# Substitutions in a minibinder against corrinoid adenosyltransferase

The target is a corrinoid adenosyltransferase from the PVC group.

Target sequence: MAPFSHPDSAASNNEDLTHLPGAGRISKADEIFDALGDLDELNAALGALKIRLPDPILAGRTESIQLDVQRIAAEIAAGASGLAPDALDRLASWQADLEAGLPPLHGFVLPGATESSARAHLARTVCRRAERSLIRAAQVHPGRIPAAARTYANRLSGWLFALARKLETAPAGSVPPMNE

Starting binder: SNFEIERVKIKIKGNEVIIVFYDKDGNEVVDMYFWDRNDTDDIIELLRDYGIDEELIEEIMKVIS

All structures and binding effects here are model predictions, and experiments might show something different.

## p.Tyr50Val

Q: Does p.Tyr50Val give the target a stronger partner than the starting binder, our initial template?

A: No, a weaker one is predicted. Tyr50, in the binder's first helix, rests against target Ile135, whereas the mutant cannot be placed on the target with confidence. Valine is hydrophobic too, but may be too short to replace the ring.

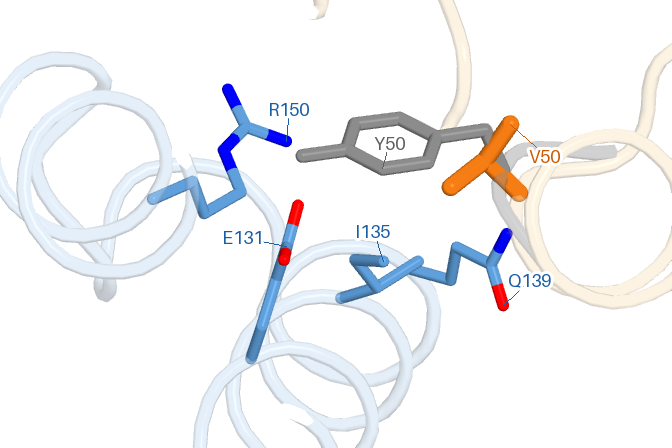
p.Tyr50Val laid onto the template's pose near target Ile135 and Arg150, with the old side chain gray, the new one orange and target residues blue. In every panel, a dashed line is a polar contact in that particular model; the description keeps to bonds found in a majority of the models.

## p.Trp35Pro, p.Asp39Glu and p.Asp49Leu

Q: Do p.Trp35Pro, p.Asp39Glu and p.Asp49Leu make the binder stick better?

A: Yes, predicted binding improves, and this mutant becomes the template. In the binder's loop, Pro35 keeps tryptophan's contact with target Phe161 but leaves Arg124 and Ser157, while Glu39 forms a salt bridge to target Arg128 that the shorter aspartate lacked. In the helix, Leu49 gives up a salt bridge to target Arg132 but still lies against it and Ile135, and now reaches Arg136.

The pose shifts, bringing binder Phe3 and Tyr50 to target Arg150, and binder Leu46 to target Ile135. No single substitution can take the credit.

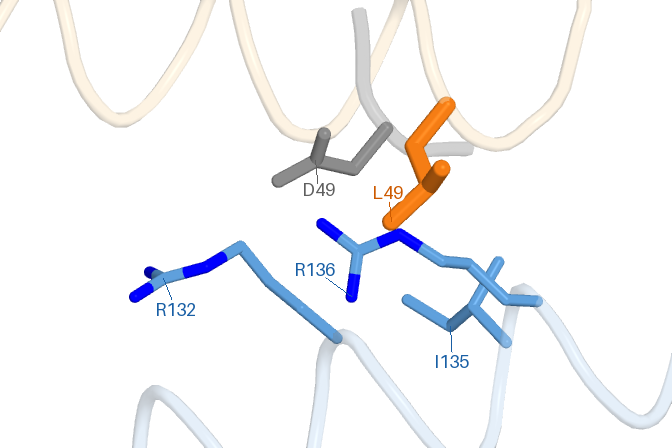
p.Asp49Leu with target Arg132, Ile135 and Arg136.

## p.Tyr33Asn, p.Glu39Gln and p.Leu46Tyr

Q: Would p.Tyr33Asn, p.Glu39Gln and p.Leu46Tyr together be a gain or a loss?

A: A predicted loss. On the binder's third strand, Asn33 lacks tyrosine's hydrogen bond to target Gln95 and its contact with Gly158. Neutral Gln39 loses the salt bridge to target Arg128. Tyr46 adds contacts with target Arg128 and Arg132, but the pose moves and these apparently do not compensate.

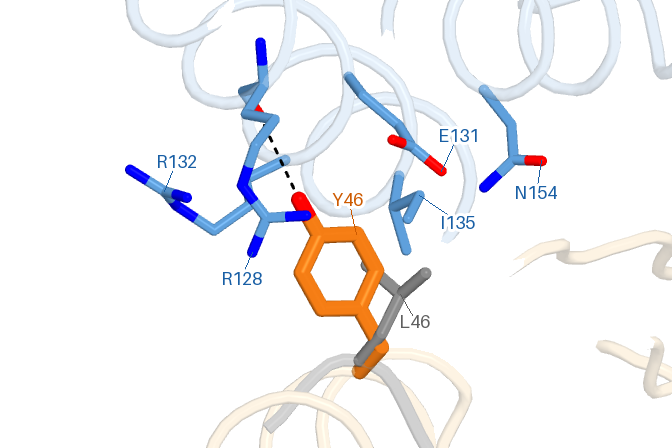
p.Leu46Tyr with target Arg128, Glu131, Arg132 and Ile135.

## p.Asn2Gln, p.Asp31Tyr and p.Tyr33Val

Q: With p.Asn2Gln, p.Asp31Tyr and p.Tyr33Val, does the binder hold on as well as before?

A: No, it is predicted to hold far less well, and no reliable pose emerges. In the template, Asn2 hydrogen-bonds to the backbone of target Gln139, Asp31 pairs with target Arg155, and Tyr33 lies over target Arg155 and Gly158. Removing both a charge and a ring beside Arg155 may be costly, though the effects cannot be separated.

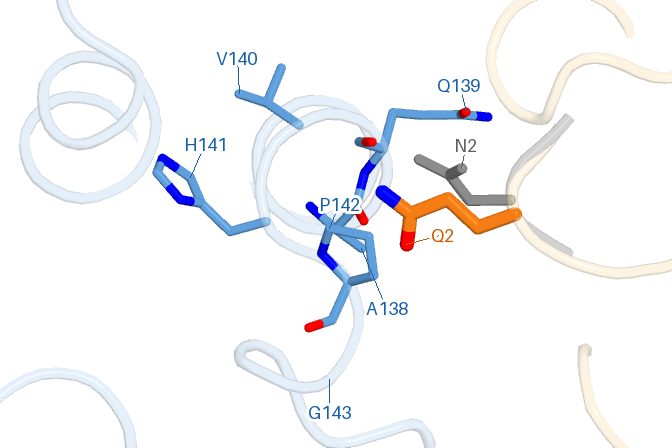
p.Asn2Gln laid onto the template's pose near target Gln139 and Pro142.

## p.Glu39Asp, p.Asp42Glu and p.Leu49Met

Q: Should I expect p.Glu39Asp, p.Asp42Glu and p.Leu49Met to boost binding?

A: No, expect a steep decline; the model finds no convincing placement. The template's Glu39 and Asp42 both pair with target Arg128, and its Leu49 sits against target Ile135. Every charge is preserved, so side-chain length and shape probably matter.

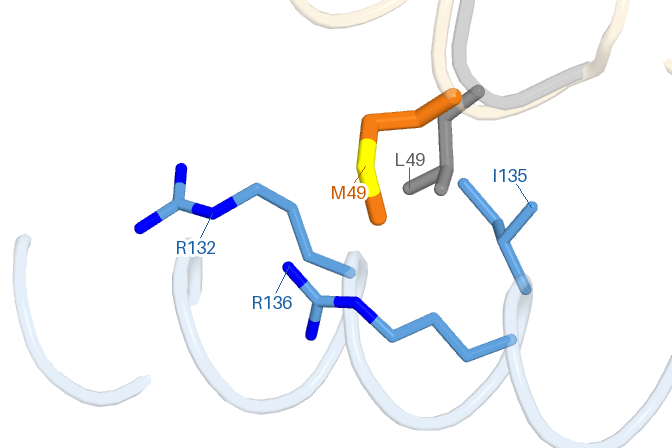
p.Leu49Met laid onto the template's pose near target Arg132, Ile135 and Arg136.

## p.Met32Ile

Q: Does p.Met32Ile give the target a stronger partner?

A: Yes, a stronger one is predicted, and it becomes the template. Either side chain only grazes target Asn154 and Arg155, so local contacts do not explain the result. Elsewhere, binder Asn15 and Asp36 now meet target Leu105. Isoleucine favors strands and may steady the binder's third one.

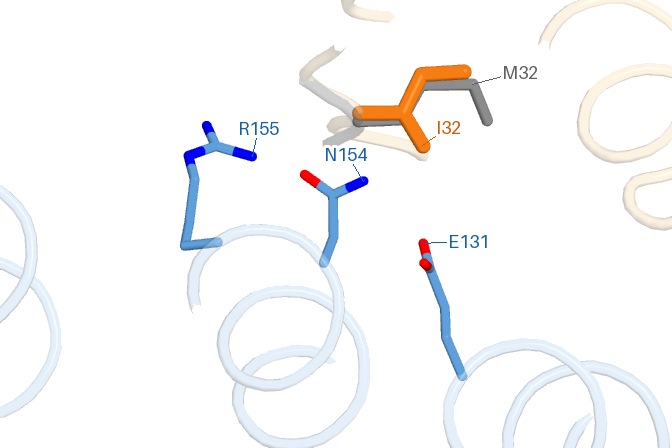
p.Met32Ile with target Glu131, Asn154 and Arg155.

## p.Gly51Ser

Q: Does p.Gly51Ser make the binder stick better?

A: No, predicted binding stays roughly where it was, so the template stands. The glycine, just past the binder's first helix, hardly meets target Gln139, while serine hydrogen-bonds to it. Such a bond may do little more than replace one with water.

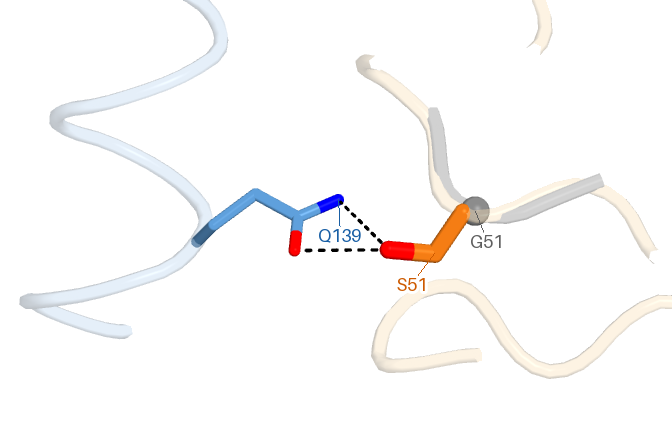
p.Gly51Ser with target Gln139.

## p.Leu46Tyr

Q: Would p.Leu46Tyr alone be a gain or a loss?

A: A large predicted loss. Leucine nestles against target Glu131 and Ile135. Tyrosine hydrogen-bonds to target Arg132 and the Arg128 backbone but leaves Ile135. Binder Phe3 also loses target Gln139 and Arg150, and binder Glu39 loses target Arg124. The larger ring seems to disturb the wider fit.

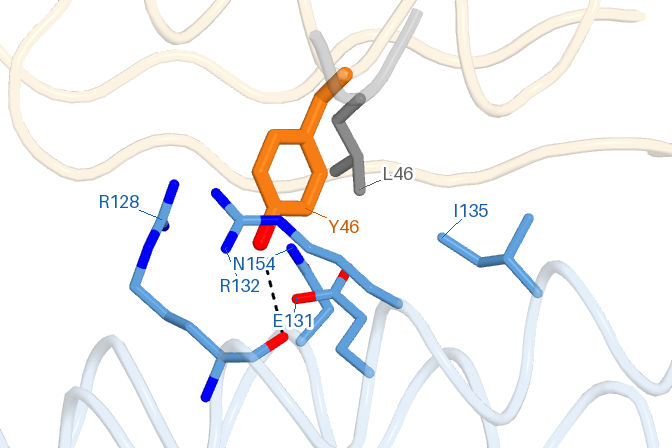
p.Leu46Tyr with target Arg128, Glu131, Arg132 and Ile135.

## p.Tyr33Thr

Q: Does the p.Tyr33Thr mutant hold on as well as the template?

A: No, its predicted hold is weaker. Threonine keeps the backbone hydrogen bond to target Asn154 and adds a bond to Arg155. However, it lacks tyrosine's reach to target Gln95 and its packing over Arg155 and Gly158, which appear to be worth more.

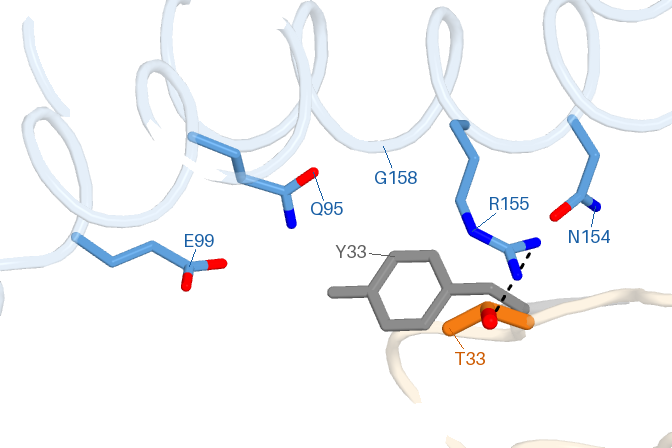
p.Tyr33Thr with target Gln95, Asn154, Arg155 and Gly158.

## p.Glu45Ala

Q: Should I expect p.Glu45Ala to boost binding?

A: No, expect a sharp decline. From the binder's helix, Glu45 lies along target Arg132 and forms a salt bridge with it, while alanine makes no lasting contact. Binder Glu39 also loses its bridges to target Arg124 and Arg128, suggesting that Glu45 helps position the neighboring loop.

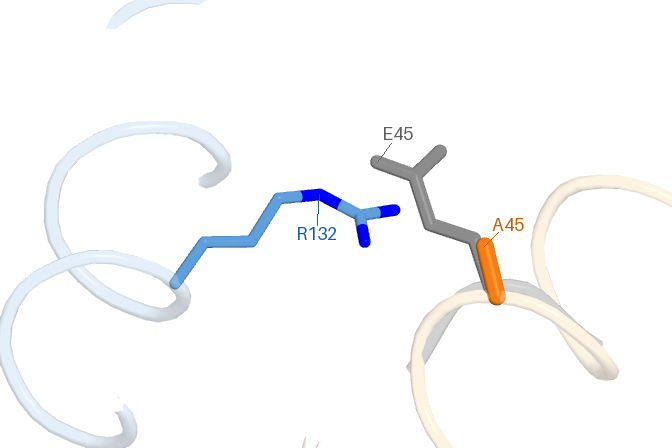
p.Glu45Ala with target Arg132.

## p.Gly26Glu, p.Asp42Glu and p.Leu49Asp

Q: Do p.Gly26Glu, p.Asp42Glu and p.Leu49Asp give the target a stronger partner?

A: No, a much weaker one is predicted. Binder loop position 26 stays clear of the target, and Glu42 keeps the bridge to target Arg128. Asp49 regains a bridge to target Arg132, but binder Leu46 loses target Ile135 and binder Phe3 loses its packing. A charge may suit this hydrophobic patch poorly, although the other substitutions could contribute.

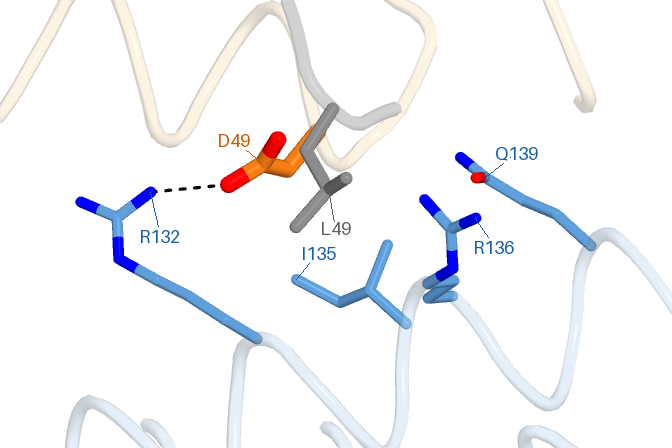
p.Leu49Asp with target Arg132, Ile135, Arg136 and Gln139.

## p.Tyr33Asp

Q: Does p.Tyr33Asp make the binder stick better?

A: No, predicted binding worsens. Aspartate keeps the backbone bond to target Asn154 and touches Arg155 without forming a salt bridge. The contacts with target Gln95 and Gly158 disappear, again suggesting that this position needs tyrosine's size and reach.

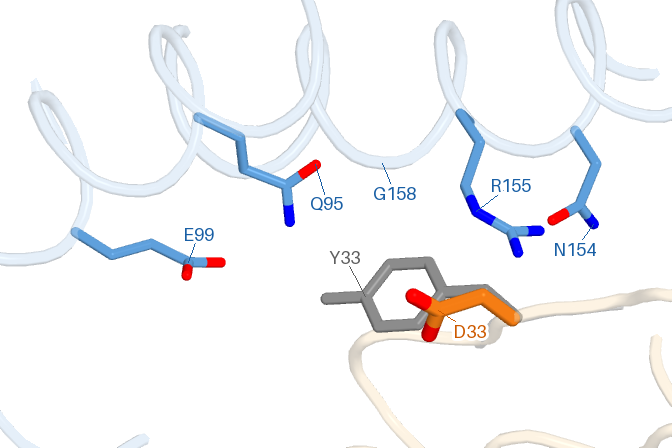
p.Tyr33Asp with target Gln95, Asn154, Arg155 and Gly158.

## p.Tyr50Ser

Q: Would p.Tyr50Ser be a gain or a loss?

A: A large predicted loss, with the mutant's position left uncertain. The template's Tyr50 lies against target Ile135 and hydrogen-bonds to Arg150. Serine offers a hydroxyl without the ring, so, like valine, it is probably too small.

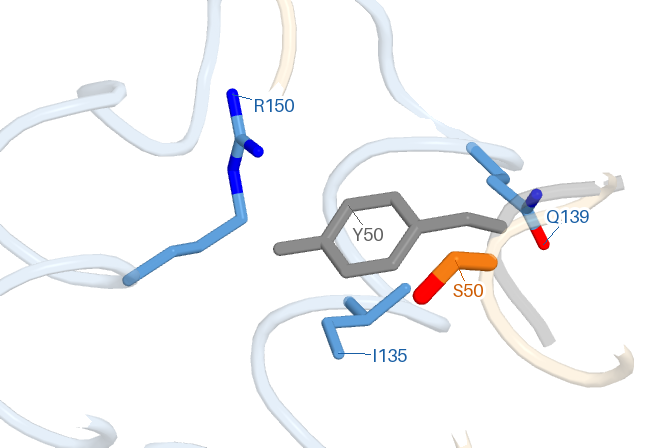
p.Tyr50Ser laid onto the template's pose near target Ile135, Gln139 and Arg150.

## p.Glu39Asp

Q: Does the binder hold on as well with p.Glu39Asp alone?

A: No, its predicted hold is far weaker. Glu39 forms salt bridges with target Arg124 and Arg128, while aspartate, one methylene shorter, keeps no stable contact. Binder Phe3 and Asp36 lose their packing too. Together with the earlier glutamine mutant, this suggests that both charge and length count.

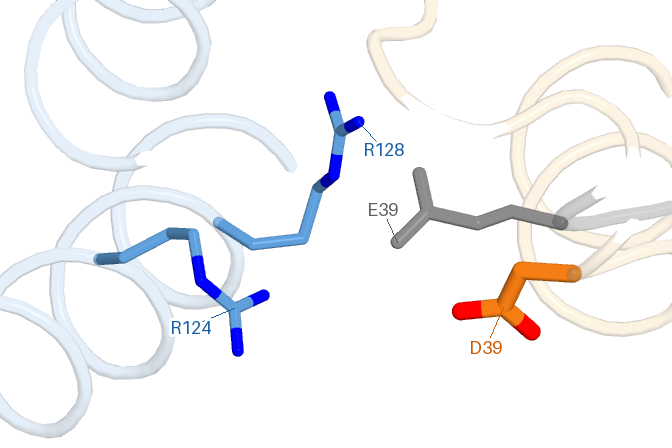
p.Glu39Asp with target Arg124 and Arg128.

## p.Asp42Tyr

Q: Should I expect p.Asp42Tyr to boost binding?

A: Yes, a boost is predicted, and this mutant becomes the template. Helix position 42 trades its salt bridge to target Arg128 for packing against it. Aromatic rings pair well with arginine's flat guanidinium group, which may be the reason. Binder Val29 and Tyr50 gain backbone hydrogen bonds to target Arg150 and Gln139, respectively, although binder Glu39 loses target Arg124.

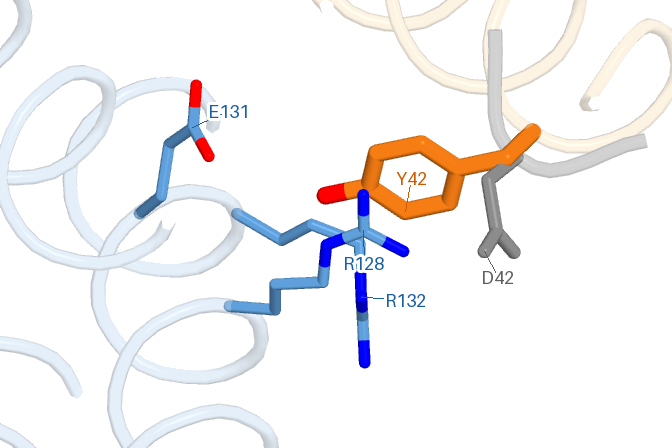
p.Asp42Tyr with target Arg128, Glu131 and Arg132.

## p.Leu49Phe

Q: Does p.Leu49Phe give the target a stronger partner?

A: No, a weaker one is predicted. Like leucine, phenylalanine touches target Arg132, Ile135 and Arg136 and keeps the backbone bond to Gln139. But binder Asn2 and Phe3 lose contacts around target Gln139 and Pro142, while binder Ser1 moves in. The extra bulk may unsettle the binder's N-terminus.

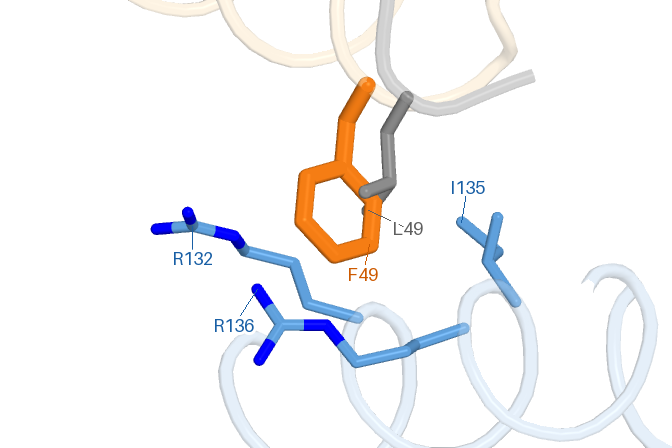
p.Leu49Phe with target Arg132, Ile135 and Arg136.

## p.Tyr42Glu

Q: Does p.Tyr42Glu make the binder stick better?

A: No, predicted binding worsens. Glutamate still lies against target Arg128 and restores a salt bridge. As with aspartate, charge seems less useful here than a ring, perhaps because binder Glu39 already supplies that arginine with an acidic partner.

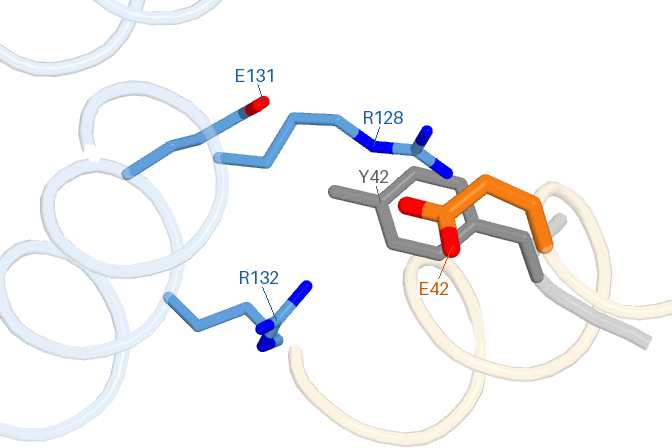
p.Tyr42Glu with target Arg128, Glu131 and Arg132.

## p.Glu16Phe

Q: Would p.Glu16Phe be a gain or a loss?

A: A predicted loss. Glu16, on the binder's second strand, sits near the like-charged target Glu99. Phenylalanine removes that possible repulsion but makes no lasting contact of its own. The contacts do not explain the decline.

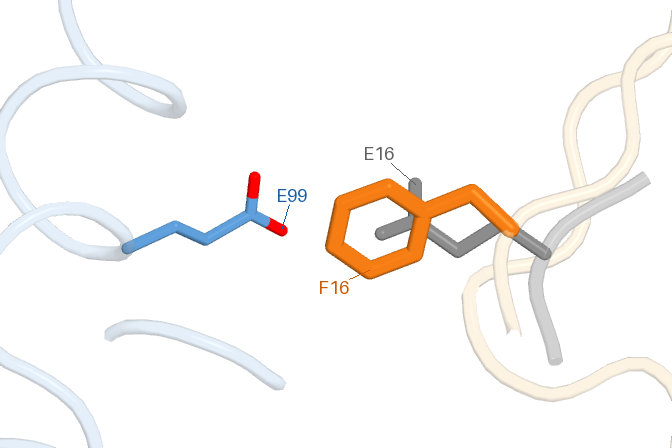
p.Glu16Phe with target Glu99.

## The final design

The best design carries p.Met32Ile, p.Trp35Pro, p.Asp39Glu, p.Asp42Tyr and p.Asp49Leu. It is predicted to bind far better than the starting binder, and its interface is modelled with confidence.

Final sequence: SNFEIERVKIKIKGNEVIIVFYDKDGNEVVDIYFPDRNETDYIIELLRLYGIDEELIEEIMKVIS

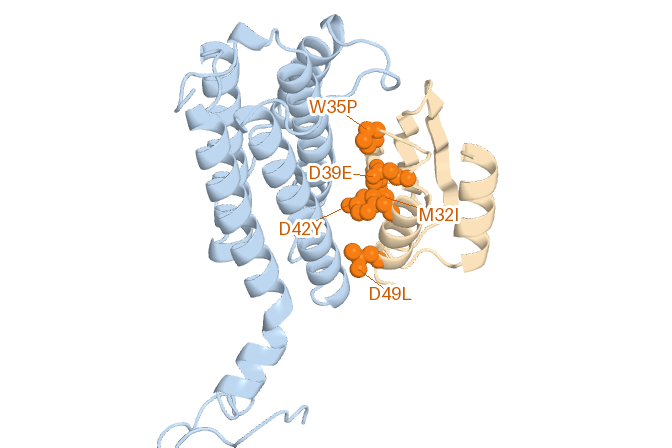
The final complex, with the target pale blue, the binder pale orange and side chains that differ from the start as orange spheres.

## What the target wants from a binder

The predictions favor a mix of acidic and packing side chains against this arginine-rich surface. Binder positions 39 and 45 do best with glutamates that reach target Arg128 and Arg132, while position 42 prefers tyrosine against Arg128. Around target Ile135, the favored binder residues are leucines at 46 and 49 and tyrosine at 50, which also reaches target Arg150.

On the binder's third strand, the predictions favor isoleucine at 32 and tyrosine at 33, spanning target Gln95, Arg155 and Gly158. Binder Asp31 pairs with target Arg155 and binder Pro35 touches target Phe161, though neither is tested alone.

They argue against shrinking binder Tyr33 or Tyr50, shortening or neutralizing Glu39, trimming Glu45, putting phenylalanine at 16, and crowding 46 or 49 with rings. An added hydrogen bond or salt bridge does not by itself improve predicted binding, especially when packing is lost elsewhere.